# Editing an antibody Fv against peptidyl-tRNA hydrolase

The target is peptidyl-tRNA hydrolase from Thermoplasma acidophilum: MVKKMVIAVRKDLDMGKGKIAAQVAHAAVTCAIRSMKINRDVFNEWYDEGQRKIVVKVNDLDEIMEIKRMADSMGIVNEIVQDRGYTQVEPGTITCIGLGPDEEEKLDKITGKYKLL

The starting design, with VH and VL each numbered sequentially: VH: EVQLVESGGGLVQPGGSLRLSCAASGFTLKYYYMNWVRQAPGKGLEWVGEIVWIGDTDTTHYAESVKGRFTISRDDSKNSLYLQMNSLKTEDTAVYYCARFNVGTGKGKSGGSGFDPWGQGTTVTVSS VL: DIVMTQTPLSLSVTPGQPASISCKSSQSLLNDYGKTLLNWVLQKPGQSPQRLIYEVSNRASGVPDRFSGSGSGTDFTLKISRVEAEDVGVYYCMQYLKLRTFGQGTKLEIK

Co-folded model of the target and the binder:
């Protein structure tokens, strides 16, 4: 029953708070839009339950790529987010990955080991 | 273990063409900044160009010395990087390295910004 | 666009003695967020280049603590407190604020 969205943010980029917020928001919007199209029932449950979002931190790009591999293998909606060149990091830098919305238990298998931001 | 292996070097006449390859293992090169760097005999390192995936397209940049003659591309199914070199000149004679450029502060396991790993290099000789 | 100038271009050092290499950029390497985007790269004889120092002063994994980097703005220095035989090679500074540009290299030799 419990649905959530998890966004994993790289801690090795020294992004400022506003930049992190914008990147997380981008991930949330993109994941929500994709879920509306291809996972509508799960999206509706998550939306109606209050759109719970969890933000965790990861060490580097390698951990983002491992999260993506696991999410793909489990059929979980996921979206990587890149800096588009208007901000604090080198253009094209992958900053975070959004997962879901999906079942809390499925997401915990991937991201449960990471600390909250 | 992450690794890069270049191939395709050889002897070619001025005005000729050659395509270099760089096979990556241990990481998916599409998501990283991939670069070519060359070193003429007895000379220093010279950055040649880069490819980076941004949005749904690839963005490339080149040093002025090769712009219009060299093209960097990627084949995701083979996890490989290419350098197509056309209209070759004797001054293009060099060892060509592919290298992954990392972005980060060094707090992650990738170790901070800069080129790591480098390949072993492949030699291109442009001579009559 | 950014020119990197190293001095000296060649350096011959008695083992155990210090060495110092200067690198100057044609413009500041400080980005908008307080990071200075300057690396040092070492190429040992017959080997591929390897990252030595990143972001001015941070040693890459496996780099001995006798290597140190310093500097700001446009002026940077690499120091080796006590040169050893294994330190021979060519040292390059590299900027990565606007694309990538290497200095000319400094060849370190043992007397």
């Amino acid at each position: 029953m419990v649905k959530k969205m998890v966004i994993a943010v790289r801690k090795d980029l020294d992004m400022g708070k506003g930049k992190i917020a914008a990147q997380v928001a981008h991930a949330a919007v993109t994941c929500a839009i994709r879920s509306m199209k291809i996972n509508r029932d799960v999206f509706n449950e998550w939306y109606d339950e209050g759109q719970r979002k969890i933000v965790v931190k990861v060490n580097d790009l390698d951990e983002i790529m491992e999260i993506k591999r696991m999410a793909d293998s489990m059929g979980i909606v996921n979206e990587i987010v890149q800096d588009r060149g208007y901000t604090q990091v080198e253009p094209g830098t992958i900053t975070c990955i959004g997962l879901g919305p999906d079942e809390e238990e499925k997401l915990d298998k991937i991201t449960g080991k990471y600390k909250l931001l | 273990e992450v690794q890069l292996v270049e191939s395709g070097g050889g002897l070619v006449q001025p005005g000729g063409s050659l395509r270099l390859s760089c096979a990556a293992s241990g990481f998916t090169l599409k998501y990283y900044y991939m670069n070519w760097v060359r070193q003429a005999p007895g000379k220093g390192l010279e950055w040649v160009g880069e490819i980076v995936w941004i949005g749904d397209t690839d963005t490339t940049h080149y040093a002025e010395s090769v712009k219009g003659r060299f093209t960097i591309s990627r084949d995701d199914s083979k996890n490989s990087l290419y350098l197509q070199m056309n209209s070759l000149k004797t001054e293009d004679t060099a060892v060509y390295y592919c290298a992954r450029f990392n972005v980060g502060t060094g707090k992650g396991k990738s170790g901070g910004s800069g080129f790591d790993p480098w390949g072993q290099g492949t030699t291109v000789t442009v001579s009559s | 666009d950014i020119v990197m100038t190293q001095t000296p271009l060649s350096l011959s050092v008695t083992p155990g003695q210090p060495a110092s290499i200067s690198c100057k950029s044609s413009q500041s390497l400080l980005n908008d967020y307080g990071k200075t985007l300057l690396n040092w790269v070492l190429q040992k004889p017959g080997q591929s280049p390897q990252r030595l120092i990143y972001e001015v002063s941070n040693r890459a994994s496996g780099v001995p603590d006798r290597f140190s980097g310093s500097g700001s703005g446009t002026d940077f220095t690499l120091k080796i407190s006590r040169v050893e035989a294994e330190d021979v090679g060519v040292y390059y500074c590299m900027q990565y604020l606007k694309l990538r540009t290497f200095g000319q290299g400094t060849k370190l030799e043992i007397k």

All structures and binding outcomes here are computational estimates, and none has been measured.

1. True or false: VH Y31W boosts affinity for the target? False; predicted affinity slips slightly. Tyrosine rests against target M65, K68, I80 and I94, whereas tryptophan keeps only M65 and I94. The larger ring seems to fit this mostly nonpolar patch less well.

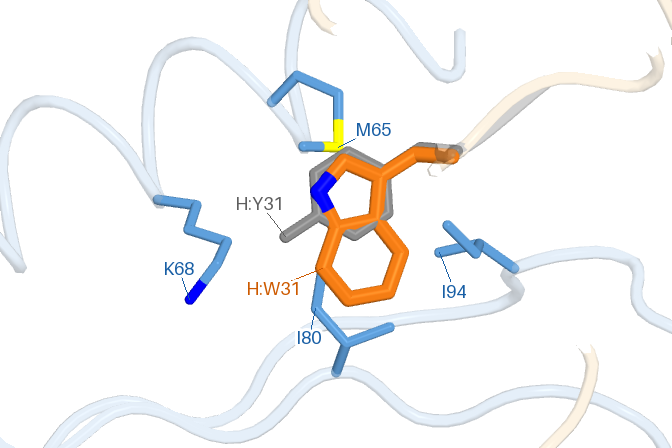
VH Y31W beside target M65, K68, I80 and I94, with the old side chain gray, the new one orange and target residues blue. Each close-up shows one of several predicted models, with close polar atoms joined by dashes; the description keeps to bonds found in a majority of the models.

2. How does VH W53H change binding? It leaves predicted binding about as is. Histidine gives up tryptophan's packing against target I80 and Q82 but keeps the backbone hydrogen bond to Q82. New contacts elsewhere, including VH I54 against target R84, may compensate.

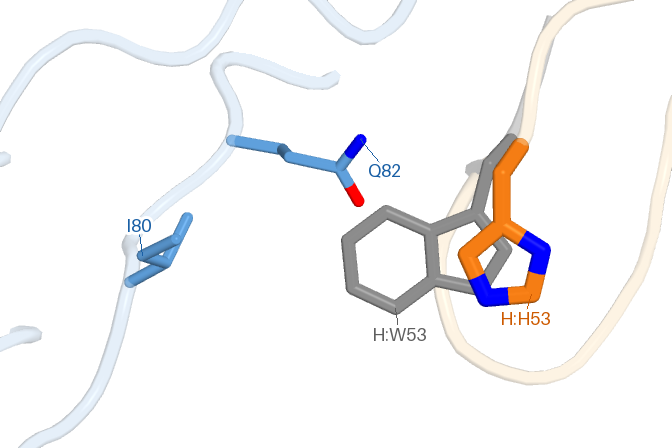
VH W53H beside target I80 and Q82.

3. Does VL D32K make a better, worse or equivalent binder? Better, by prediction, and the edit is kept. Neither residue at this CDR-L1 position holds a steady target contact, but VH R100 gains a salt bridge to target D62, and VH S110 a hydrogen bond to target D60. The benefit looks indirect, perhaps because replacing a negative charge with a positive one suits an acid-rich site.

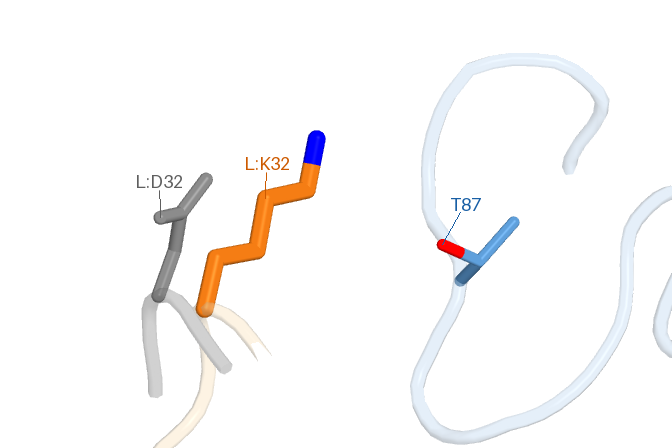
VL D32K with target T87.

4. Do VH I54Q, VL Y33L and VL Y96V enhance affinity over the best design so far? No, modelled affinity diminishes. Glutamine only grazes target R84, P91 and G92, where isoleucine packs. Leucine loses tyrosine's hydrogen bond to the target T87 backbone, and valine no longer reaches target V89. Any of these losses could contribute.

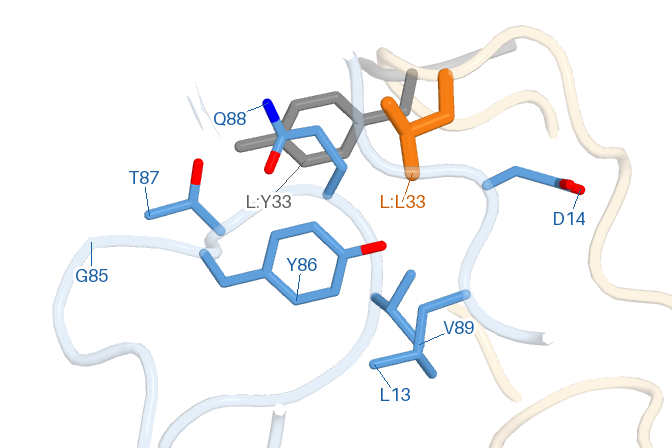
VL Y33L beside target Y86, T87 and Q88.

5. Is it true that VH I54F, VH G55Q and VL Y33N raise affinity? No, computed affinity stays level. Phenylalanine trades target P91 for Q82 and D83, while glutamine preserves glycine's backbone bond to target Q82. Asparagine concentrates on target Q88, bonding to its backbone and releasing Y86 and T87. These exchanges may roughly cancel.

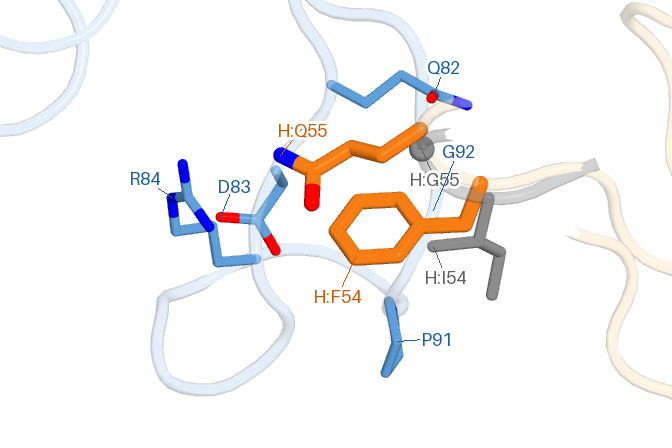
VH I54F and G55Q beside target Q82, D83, R84, P91 and G92.

6. What do VH Y33R, VH S110Y and VL Y96S do to binding? They leave it about unchanged in the prediction. Arginine adds a salt bridge to target E90, but VH position 110 loses its hydrogen bonds to target D60, and VL S96 scarcely reaches target V89. A useful charge pair may be offset by those losses.

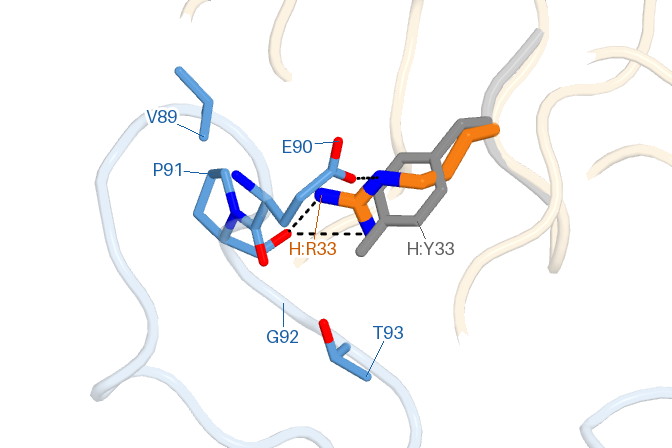
VH Y33R beside target V89, E90, P91 and T93.

7. Better, worse or equivalent: VH G55Q, F101H and T105S together? A far worse binder is predicted. Glutamine adds packing against target R84, histidine bonds to target E90, and serine keeps threonine's hydrogen bonds to target D12 without its packing. The bridge from VH R100 to target D62 disappears, but it also does in trial 5, so the contacts do not readily explain so large a drop.

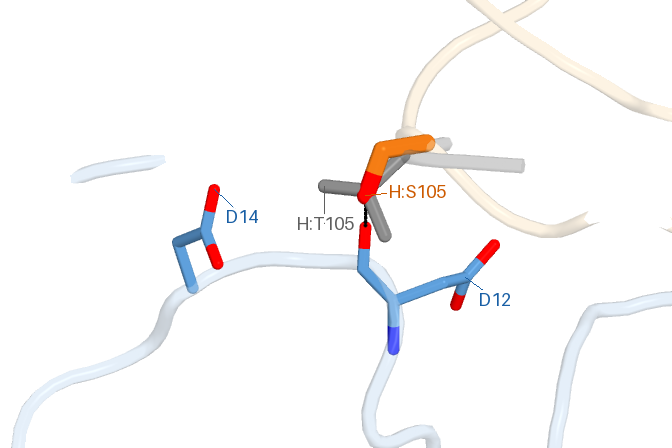
VH T105S beside target D12 and D14.

8. Does the variant with VL Y33H and Y96E bind more tightly than the best design so far? No, its expected affinity is comparable. Histidine bonds to the backbone of target T87 and Q88. Glutamate brings a negative charge close to target E90, which loses its salt bridge with VL R100. That looks unfavorable, though histidine's bonding may make up for it.

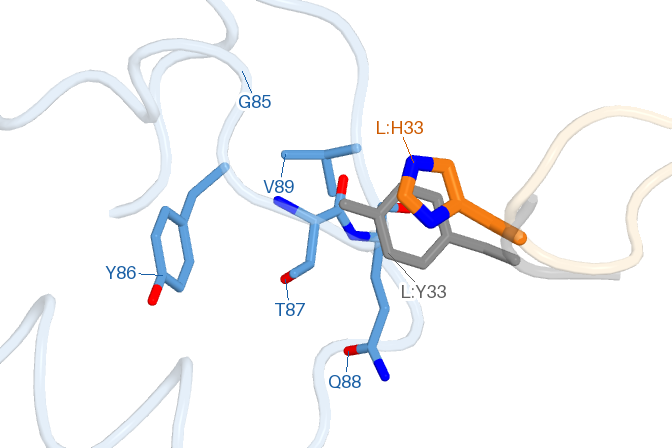
VL Y33H beside target Y86, T87 and Q88.

9. True or false: VH Y33R with VH K107S increases affinity? True; predicted affinity rises, and both edits carry forward. In CDR-H1, arginine forms a salt bridge with target E90 and keeps the hydrogen bond to the P91 backbone, though not to T93. VH position 107 only skims the target before and after. The charge pair is the likelier cause, now without trial 6's accompanying edits, but it is not tested alone.

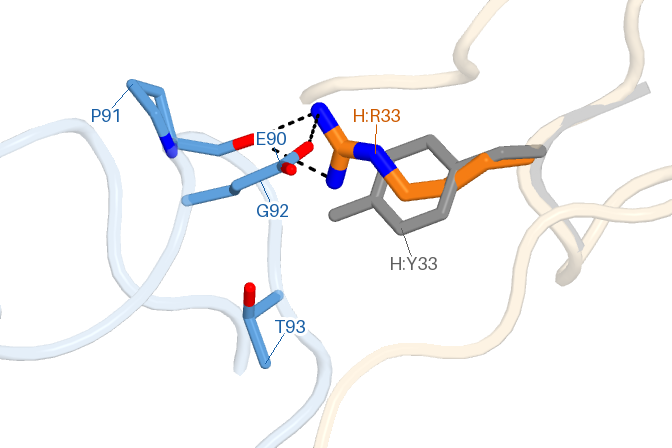
VH Y33R beside target E90, P91, G92 and T93.

10. How does binding respond to VH D116H, VL Y33N and VL A60V? It strengthens in the model, and all three edits are kept. Asparagine lets go of target T87 and bonds to the backbone of Q88, still lying against that residue. The other two positions make no lasting target contact, although removing an aspartate may again suit the acidic site. No single edit can take the credit.

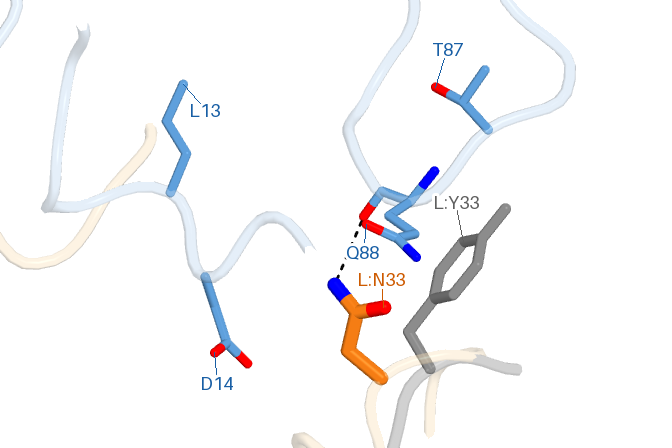
VL Y33N beside target L13, D14, T87 and Q88.

11. Is the VH R33H variant a better, worse or equivalent binder? Worse, as computed. Histidine still touches target E90 but loses both the salt bridge and the bond to the target P91 backbone. This lone edit suggests that a shorter, mostly neutral side chain cannot replace arginine's reach and charge.

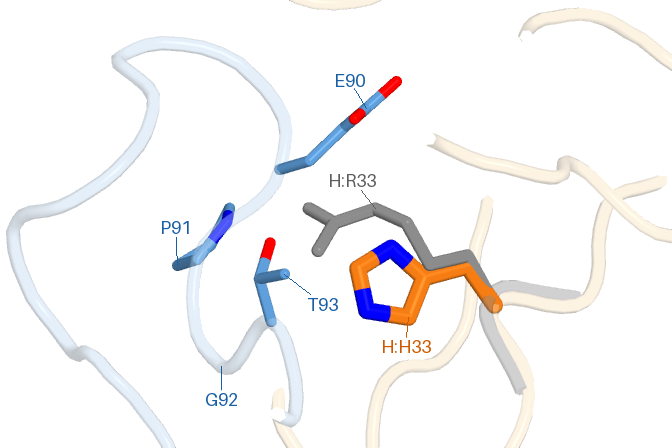
VH R33H beside target E90, P91, G92 and T93.

12. Do VH I54N and S107T improve on the affinity of the best design so far? No, predicted affinity falls. Asparagine loses isoleucine's packing against target P91 and G92, while VH position 107 stays peripheral, near target N59. As in trial 4, a polar amide at VH position 54 may be a poor substitute for a hydrophobic side chain.

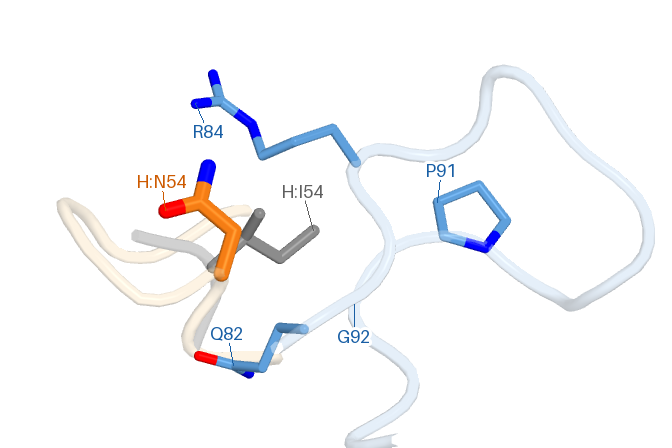
VH I54N beside target Q82, R84, P91 and G92.

13. True or false: restoring the tyrosines with VH R33Y and VL N33Y lifts affinity? False; modelled affinity goes down. The VH tyrosine hydrogen-bonds to target E90 and T93 but cannot form a salt bridge. The VL tyrosine spreads across target Y86, T87 and Q88, giving up the Q88 backbone bond. Broader packing apparently does not repay the lost polar interactions.

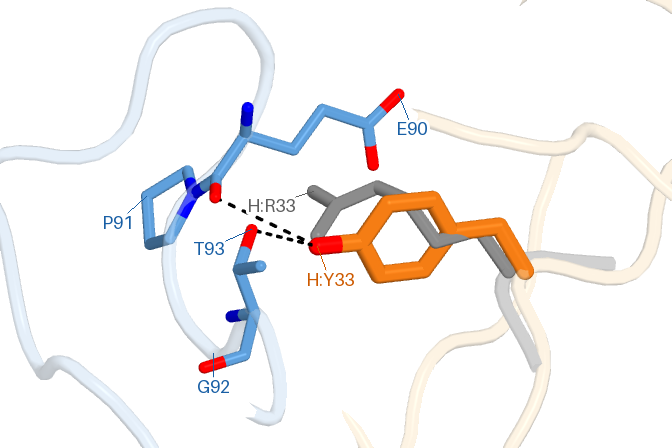
VH R33Y beside target E90, P91, G92 and T93.

14. What effect do VH G55H and VL K35R have on binding? Essentially none is predicted. Histidine adds packing and a hydrogen bond with target R84, and arginine turns a glancing contact with target D14 into a salt bridge. The contacts do not explain the level result, though the cost of stripping water from polar groups can cancel such gains.

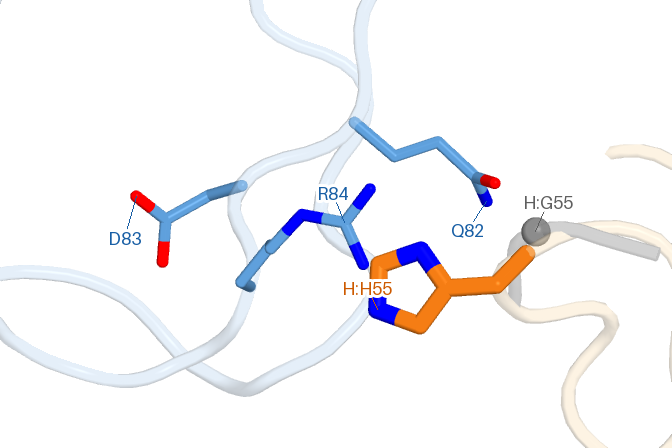
VH G55H beside target Q82, D83 and R84.

15. How does VH G106S rate: better, worse or equivalent? Equivalent, by prediction. Glycine's backbone hydrogen bond to target D12 disappears, while VH R33 gains bonds to target E90 and T93. This particular CDR-H3 contact seems replaceable.

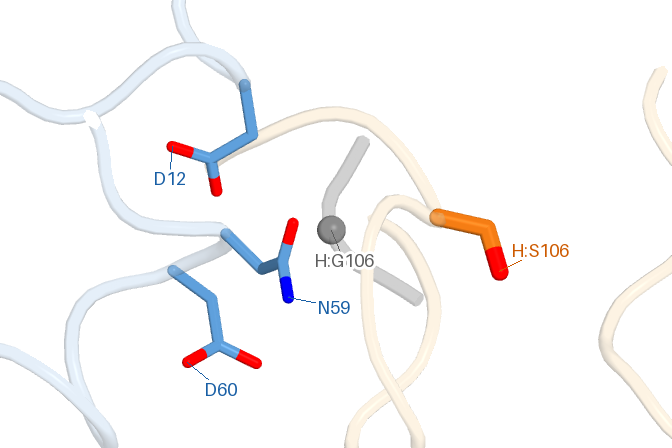
VH G106S with target D12, N59 and D60.

16. Do VH G55Q, VH G106S and VL N33Y give higher affinity than the best design so far? No, computed affinity is lower. Glutamine leans on target R84, serine again loses the bond to target D12, and tyrosine exchanges the target Q88 backbone bond for packing against T87. Since VH G106S alone is tolerated, the other edits or their combination are the likelier cause.

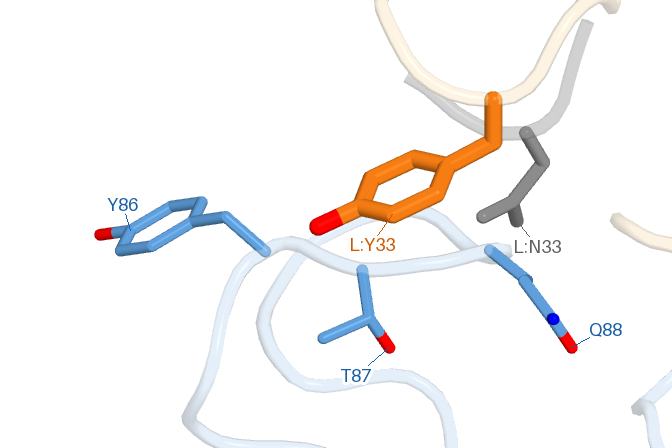
VL N33Y beside target Y86, T87 and Q88, with the old binder laid onto the new pose.

The best design overall carries VH Y33R, K107S and D116H with VL D32K, Y33N and A60V. It has a confidently modelled interface and is predicted to bind far better than the start: VH: EVQLVESGGGLVQPGGSLRLSCAASGFTLKYYRMNWVRQAPGKGLEWVGEIVWIGDTDTTHYAESVKGRFTISRDDSKNSLYLQMNSLKTEDTAVYYCARFNVGTGSGKSGGSGFHPWGQGTTVTVSS VL: DIVMTQTPLSLSVTPGQPASISCKSSQSLLNKNGKTLLNWVLQKPGQSPQRLIYEVSNRVSGVPDRFSGSGSGTDFTLKISRVEAEDVGVYYCMQYLKLRTFGQGTKLEIK

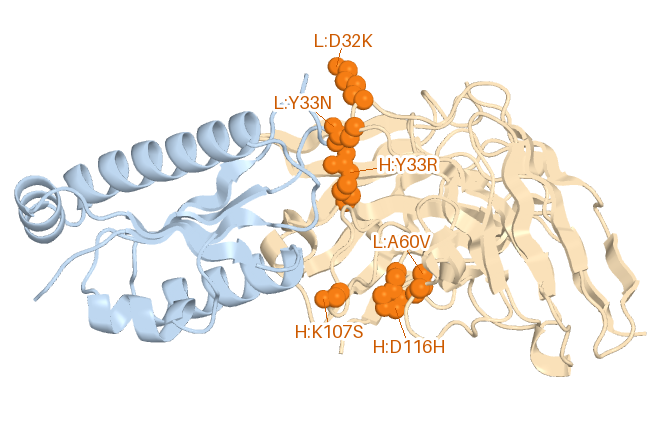
The final complex, with the target pale blue, the binder pale orange and side chains that differ from the start as orange spheres.

What, then, does this target want? The predictions favor positive side chains facing its acids: VH R33 and VL R100 at target E90, and VH R100 at target D62. Removing a binder aspartate can help even without direct contact, as VL D32K suggests.

They also favor tyrosine at VH 31, over target M65, K68, I80 and I94. From combined edits, and so less certainly, they favor a hydrophobic residue at VH 54 near target P91 and G92, and a compact polar one at VL 33 that bonds to the target Q88 backbone. VH Y32 against target L61, D62 and M65, and backbone hydrogen bonds from CDR-H2 to target Q82 and from CDR-H3 to target R10, D12 and D60, support the rest of the modelled interface.

The predictions argue against giving up arginine at VH 33, enlarging VH 31 to tryptophan and, more tentatively, placing an amide at VH 54 or restoring tyrosine at VL 33. Extra contacts from VH 55 to target R84 bring no predicted gain in any combination tried.